Q: What surface of the target does the binder cover? The target is acylphosphatase-1-like isoform X1 from Polyphaga, possibly one domain of it, and the binder is a 92-residue minibinder.

Target: MVNSKFCLLFVFLGLKLSENEKVSDMNSDDKLFSVKFEIYGRVQGVFFRKYTQSEATKLGVKGWCRNTDRDTVEGTLEGSKKRLNAMKHWLQTKGSPKSRIDRAVFQDEHEIEGFTFDGFTSRSTVLVSEFHRTNQLSHIFG

Starting binder: MNIEKLDVDKYIEKAVELYKKHPGDGEEDVIGFFFEESREYFSREEKNIFKYIFAKRRKEYGKGELSPETFREIFKKAYRDLKEEVRRRRSQ

Backbone model:
């Protein structure tokens, strides 16, 4: 009888929607935030960015991260306050298996109207201004 | 720094073996691993110079995954360039 299967499905969907409505009625869970971060320690050469991308994806946090020329990992996180707090905690206390986290800095946290990134990506190190680097190293590439 | 005293082939081969386990997406971390294993031989500036040189040479090979052999050859070329740059700066 098709109606009994559909009734069970609708009841489960209705219960799940009701629970989500209760969570969404707590305004802070609906708002999205953006925050910049920089992580200090043994965080390069230990696959830190790969694990950061994996954890962010698991938590539903969007953004990006990359290695810097300061031996740090930096990036941007976007998500609900709850999801950002979970991601910040992971960045402060866990990181990749072989990392050592000495300090985590979070700056410029502010509300956003919607996600600006489609997922969480690991970026390559940004080259320093090509003008300055080229003039110092052009004899190698000439 | 003591770049001239380093038995670099030993550390490059360790890096290539790690690269074989993480092809495609592990290049930067493998380079970082090299410098962690050999950290007493390089300053931060020398490491950053190497990363810049490697990145410039790497771009010549396109965006595709490098074979371990090609990764090794780019690494060796970038390391030779680093050695020459360190020597040049010492002569100034």
């Amino acid at each position: 009888m098709v109606n009994s299967k559909f009734c069970l499905l609708f009841v489960f969907l209705g219960l799940k929607l009701s629970e989500n409505e209760k969570v969404s009625d707590m305004n802070s869970d609906d708002k999205l935030f953006s925050v910049k971060f920089e992580i200090y320690g043994r965080v390069q050469g230990v696959f830190f960015r790969k694990y950061t991308q994996s954890e962010a994806t698991k938590l539903g946090v969007k953004g990006w991260c990359r290695n810097t020329d300061r031996d740090t990992v930096e990036g941007t996180l976007e998500g609900s306050k709850k999801r950002l707090n979970a991601m910040k905690h992971w960045l402060q206390t866990k990181g990749s298996p072989k990392s050592r986290i000495d300090r985590a800095v979070f700056q410029d946290e502010h509300e956003i109207e919607g996600f600006t990134f489609d997922g969480f990506t690991s970026r390559s190190t940004v080259l320093v201004s090509e003008f300055h680097r080229t003039n110092q190293l052009s004899h190698i590439f000439g | 720094m003591n770049i001239e005293k380093l038995d670099v082939d030993k550390y490059i081969e360790k890096a290539v073996e790690l690269y074989k386990k993480h092809p495609g997406d592990g290049e930067e971390d493998v380079i970082g691993f090299f410098f962690e294993e050999s950290r007493e031989y390089f300053s931060r500036e020398e490491k950053n110079i190497f990363k810049y040189i490697f990145a410039k040479r790497r771009k010549e090979y396109g965006k595709g995954e490098l074979s371990p052999e090609t990764f090794r050859e780019i690494f060796k070329k970038a390391y030779r360039d680093l050695k020459e740059e360190v020597r040049r700066r010492r002569s100034q």

A: It spans a polar region that includes the target's R42, Q44, R49, N67, D69 and D71, with F47 alongside, and a greasier region formed by L127, L137, I140 and F141. Every structure and outcome here is computed, and none is measured.

Q: The first step is H22N+D29E. The binder's H22, in a loop, rests on target F47. D29, in helix 2, touches F47, hydrogen bonds to its backbone and forms a salt bridge with target R49. What happens?

A: The pair ranks higher and becomes the current lead. N22 still meets F47, while E29 keeps the old contacts and adds a hydrogen bond to the backbone of target V46. Glutamate's extra reach may suit this loop, though neither substitution is tested alone.

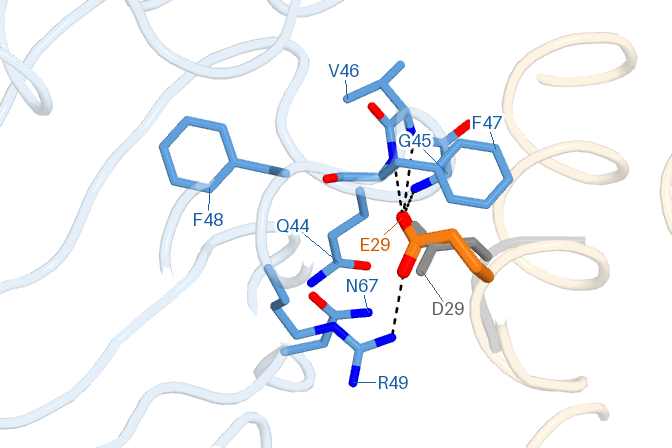
D29E beside target V46, F47 and R49, with the old side chain gray, the new one orange and target residues blue. Each close-up shows one of several predicted models, with close polar atoms joined by dashes; the discussion ignores those that don't recur across predictions.

Q: What about R88Y? This arginine in helix 4 lies against target H139 and hydrogen bonds to it.

A: The ranking is about level, so the lead stays. Tyrosine keeps the contact without the hydrogen bond, which suggests that bond contributes little.

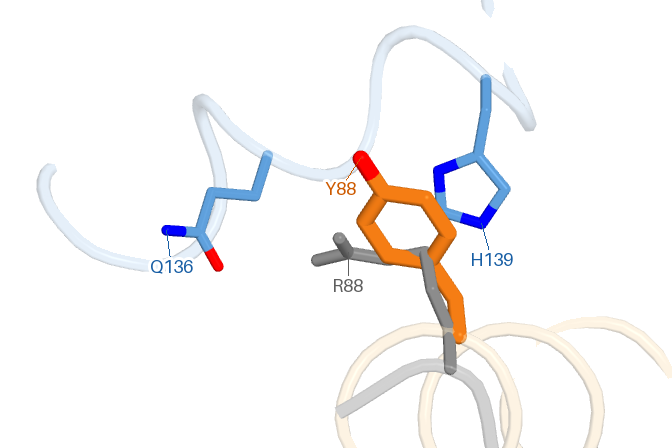
R88Y with target Q136 and H139.

Q: In G26H+L82F, neither the loop glycine nor the helix 4 leucine has a lasting contact with the target. How does it fare?

A: It ranks higher, and both substitutions are carried forward. H26 reaches target F47, while F82 stays off the interface. The binder's K47 and R89 also gain hydrogen bonds to target Q44 and Q136, respectively. Covering more of the F47 ring plausibly helps, but F82 could contribute from within the binder.

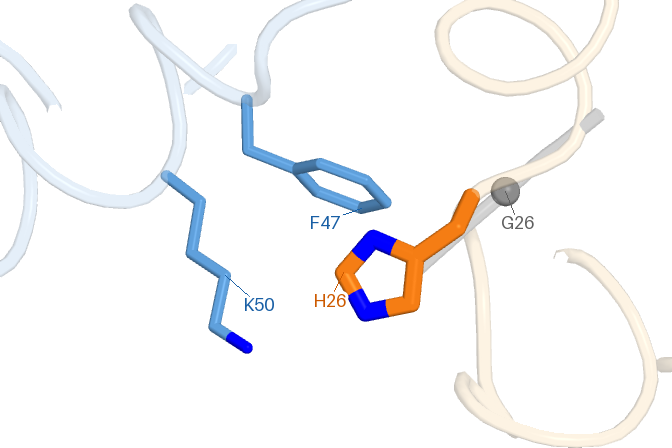
G26H with target F47 and K50.

Q: E28, in helix 2, forms a salt bridge with target R49 and hydrogen bonds to N67 and to both the side chain and backbone of T125. What does E28D do?

A: That variant ranks lower. Aspartate keeps the salt bridge but loses N67 and T125. Being one carbon shorter, it probably cannot serve all three partners at once.

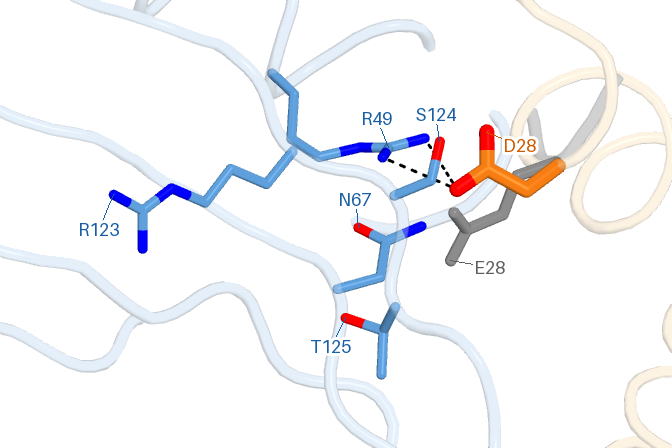
E28D with target R49, N67 and T125.

Q: And K47L? The binder's K47, in helix 3, hydrogen bonds to target Q44 and pairs with the charge of D71.

A: It ranks far lower. No reliable binding arrangement is predicted, so there are no new contacts to describe. Leucine offers neither a charge nor a side-chain hydrogen bond, a likely mismatch for these polar partners.

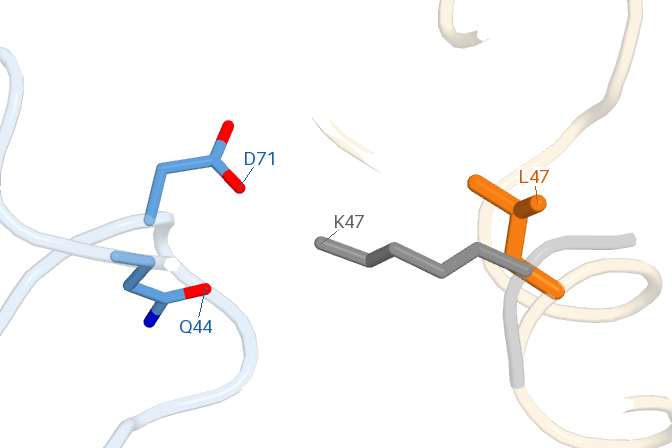
K47L with target Q44 and D71.

Q: R44H+R57T alters helix 3 twice. R44 lies along target R70 and D71, with a salt bridge to the latter, and R57 touches target F141. What is the result?

A: The design ranks far below the current lead. H44 hydrogen bonds to D71 and the backbone of target D69, but the salt bridge is gone, and T57 only grazes F141. Either loss could be responsible.

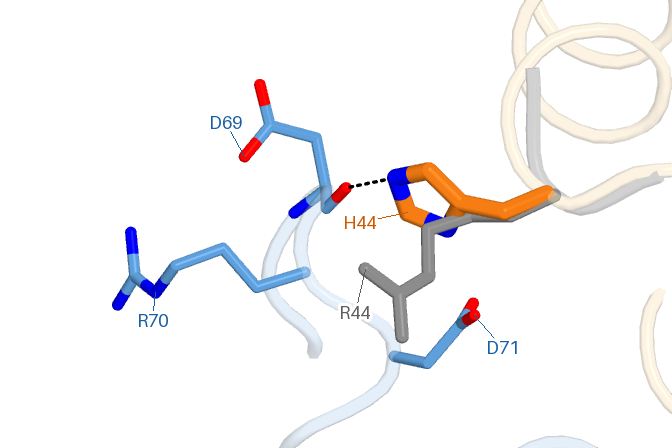
R44H with target D69, R70 and D71.

Q: N48, also in helix 3, sits against target D69 and hydrogen bonds to its backbone. How does N48I compare?

A: Far lower in rank. Isoleucine touches D69 and target F131 but cannot make the hydrogen bond, and the binder's R44 loses its close fit against R70 and D71. The asparagine probably holds this helix in register with the target loop.

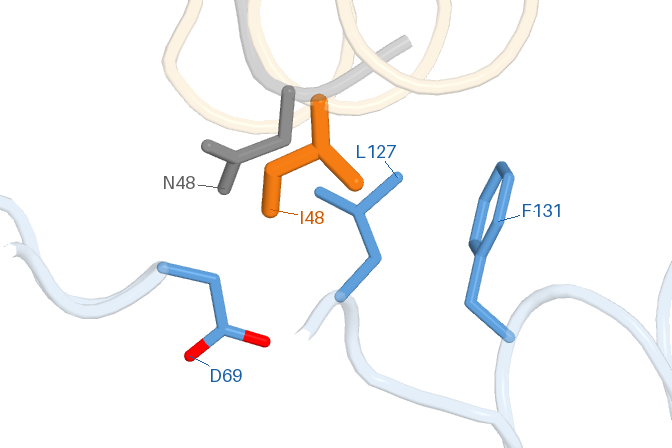
N48I with target D69, L127 and F131.

Q: Take E28D+E85Q. E28 links target R49, N67 and T125, while E85, in helix 4, touches target L137 and hydrogen bonds to H139. Where does that land?

A: It ranks far lower. D28 retains the R49 salt bridge and one hydrogen bond to T125. Q85 gives up both its partners for target I140, and the binder's R44 loses its salt bridge. The drop exceeds that of E28D alone, suggesting that E85Q adds a cost in this setting.

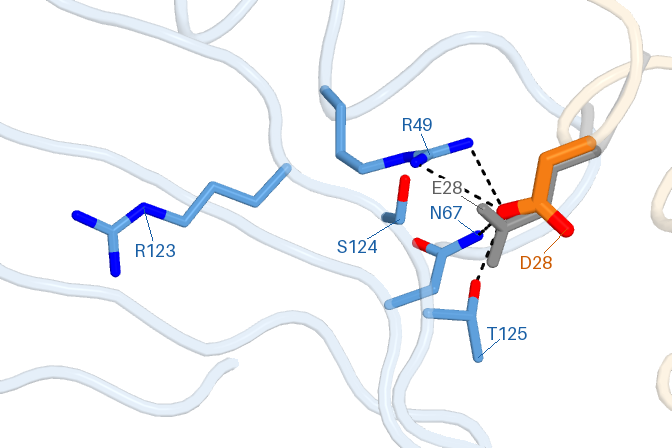
E28D with target R49, N67 and T125.

Q: What of V30A+Y52K? V30, in helix 2, makes no regular target contact, and Y52, in helix 3, nestles among target L127, F131, L137 and F141.

A: It ranks about the same, and the lead is unchanged. Neither new residue holds on to the target, and the binder shifts: its K59 meets F131, while I49 and I53 lose hydrophobic contacts. The new arrangement may compensate, so this does not show that Y52 is dispensable in the original one.

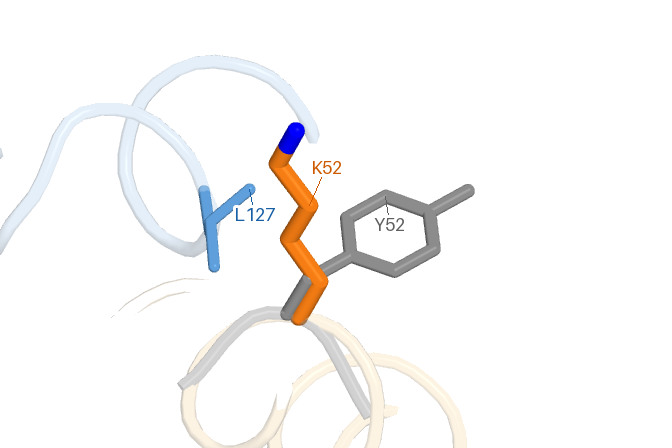
Y52K near target L127, with the old binder laid onto the new pose.

Q: In N22F+R44Y, the binder's N22 starts against target F47, and R44 against R70 and D71, with its salt bridge. What follows?

A: The pair ranks far lower. F22 still touches F47, and Y44 lies along target D69, R70 and D71 without a charge to offer. Both R44 replacements lose the salt bridge and fare badly, which hints that it matters, although each comes with a second substitution.

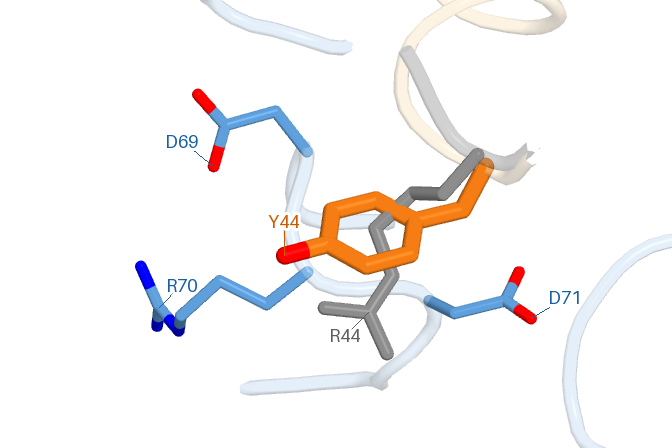
R44Y with target D69, R70 and D71.

Q: I53, in helix 3, leans on target I140 and F141. What does I53Q bring?

A: A much lower rank. Glutamine makes no lasting contact, and the binder's K56 and D81 also lose touch with F141 and I140, respectively. A hydrophobic side chain here probably keeps this end of the target seated.

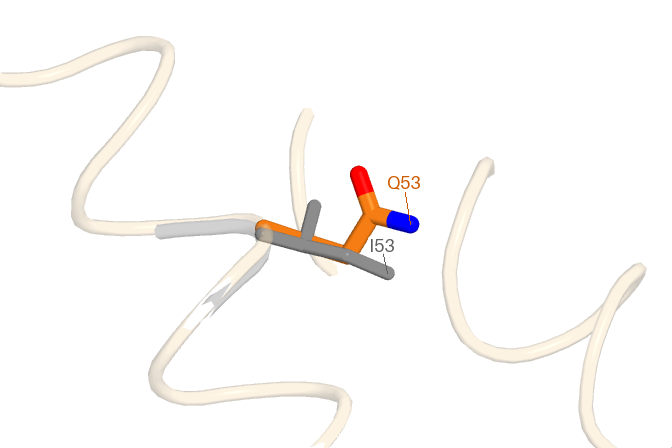
I53Q, with the old binder laid onto the new pose and no target residue close enough to be drawn.

Q: How about E28Y+Y52K, replacing the glutamate that ties together target R49, N67 and T125 and the tyrosine among L127, F131, L137 and F141?

A: This ranks far lower, and the prediction settles on no dependable complex. Since Y52K is tolerated alongside V30A, suspicion falls on the bulky, uncharged Y28, or on disturbing both regions together.

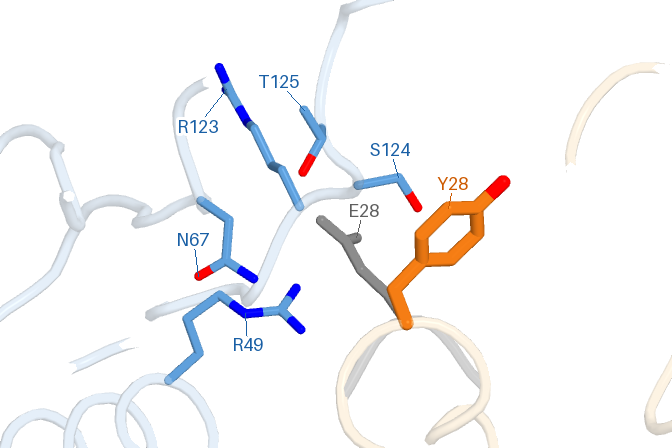
E28Y near target R49, N67 and T125, with the variant laid onto the earlier design's pose.

Q: And E28N alone, at that same link to target R49, N67 and T125?

A: It falls far lower in the ranking. Asparagine merely brushes target R49 and S124. It is about the size of aspartate, which costs less and keeps the salt bridge, so charge and reach both appear to count.

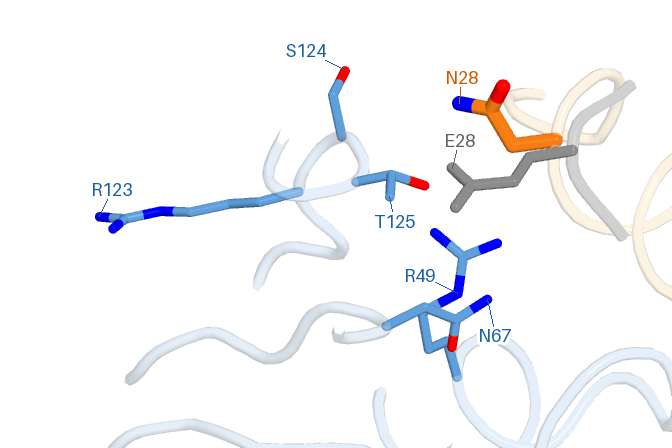
E28N with target R49, S124 and T125.

Q: L18I+I53T changes L18, in helix 1 against target F47, and I53, against target I140 and F141. How does it rank?

A: Far lower. I18 scarcely reaches F47, and T53 keeps neither partner. The smaller, more polar threonine fits the pattern seen with I53Q, but the altered shape at position 18 may share the blame.

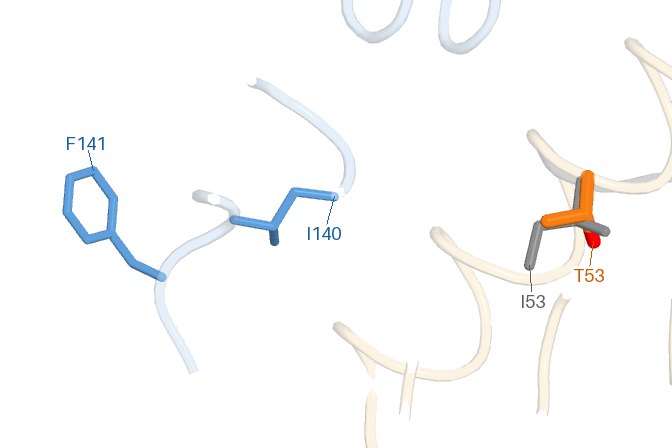
I53T with target I140 and F141.

Q: What happens with I53Q+R88S, where I53 touches target I140 and F141 and R88 hydrogen bonds to target H139?

A: The combination ranks far lower. Neither new side chain stays in contact with the target. I53Q alone produces a large drop, so this says little about serine, except that it offers no rescue.

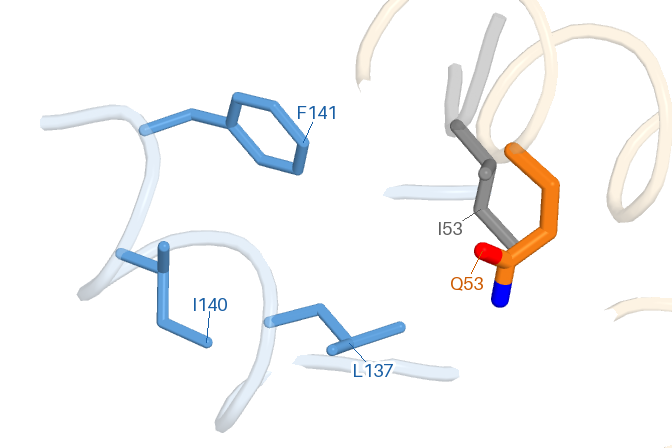
I53Q with target L137, I140 and F141.

Q: The binder's loop residue H26 rests against target F47. What is the effect of H26M?

A: It ranks lower. Methionine still touches F47, so the local contacts do not explain the result. Elsewhere, the binder's K47, I49 and R88 lose contacts with target Q44, F131 and H139, respectively, so histidine may help position the binder as a whole.

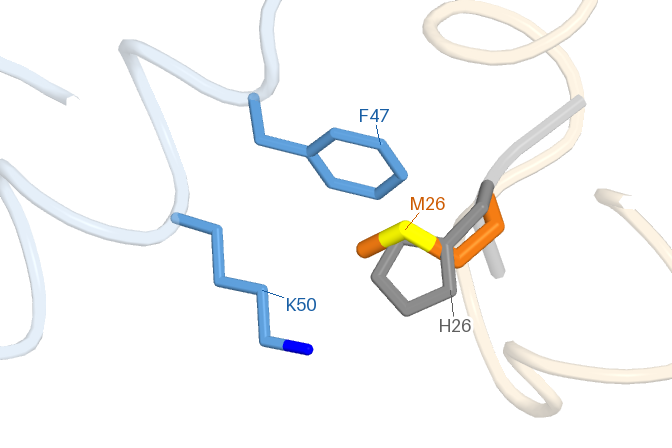
H26M with target F47 and K50.

Q: G32, in helix 2, only skims target G45. What does G32A do?

A: The variant ranks higher and takes over as the current lead. The new methyl group meets target Q44. The hydrogen bond to target N67 passes from the binder's E28 to E29, while E28 gains contact with target S124 and Y52 with target H132. Alanine likely fills a small gap, and it generally stabilizes a helix better than glycine.

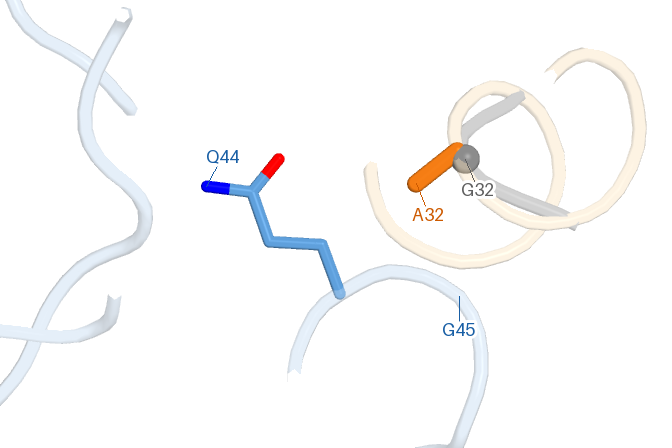
G32A with target Q44 and G45.

Q: Consider E29Y+R89T. E29 now hydrogen bonds to the backbone of target G45, V46 and F47 and to N67, and forms a salt bridge with R49. R89, in helix 4, hydrogen bonds to the backbone of target N135. What is the outcome?

A: It ranks far lower. Y29 touches target F47, R49 and K50 and hydrogen bonds to S122, but the backbone bonds and salt bridge vanish. T89 loses its contact, and the binder's N22, H26 and A32 come away from their partners. Tyrosine probably cannot replace a carboxylate cradled by backbone NH groups, though R89T may contribute.

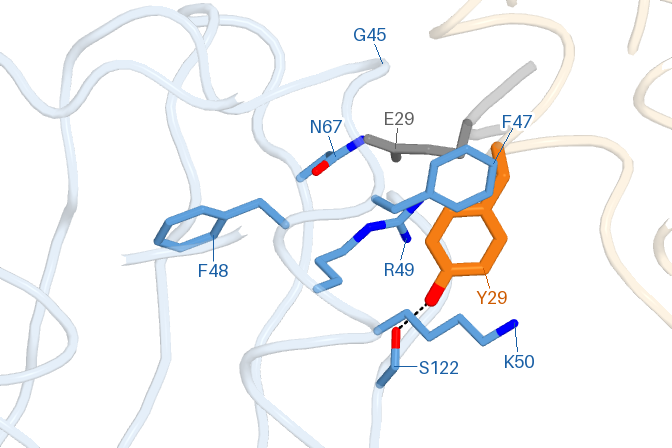
E29Y with target F47, R49, K50 and S122.

Q: Which design is best overall?

A: The one carrying H22N+G26H+D29E+G32A+L82F. It ranks far higher than the start, and its interface is predicted with confidence.

Final binder: MNIEKLDVDKYIEKAVELYKKNPGDHEEEVIAFFFEESREYFSREEKNIFKYIFAKRRKEYGKGELSPETFREIFKKAYRDFKEEVRRRRSQ

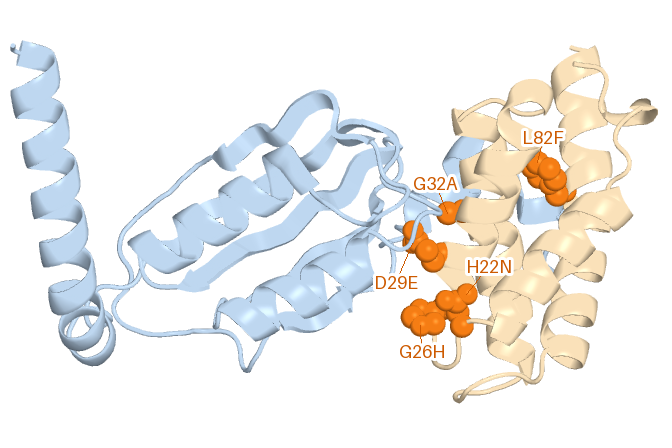
The whole final complex, with the target pale blue, the binder pale orange and side chains that differ from the start as orange spheres.

Q: What does this target want from a binder?

A: The predictions favor glutamates at binder positions 28 and 29, both paired with target R49, one reaching T125 and the other the G45 to F47 backbone. Beside them, alanine at 32 fits against target Q44, and L18, N22 and H26 surround target F47, with histidine preferred to methionine at 26.

On helix 3, they favor lysine at 47 and probably arginine at 44 facing target D71, asparagine at 48 for the D69 backbone, and a hydrophobic isoleucine at 53 against I140 and F141. The binder's Y52 fills the neighboring hydrophobic patch, although a shifted arrangement manages without it. On helix 4, E85 seems worth keeping for target H139, while position 88 tolerates tyrosine.

The changes to avoid, on these predictions, are shortening or neutralizing E28, putting bulky aromatics in place of either helix 2 glutamate, making 47 or 48 hydrophobic, and making 53 polar.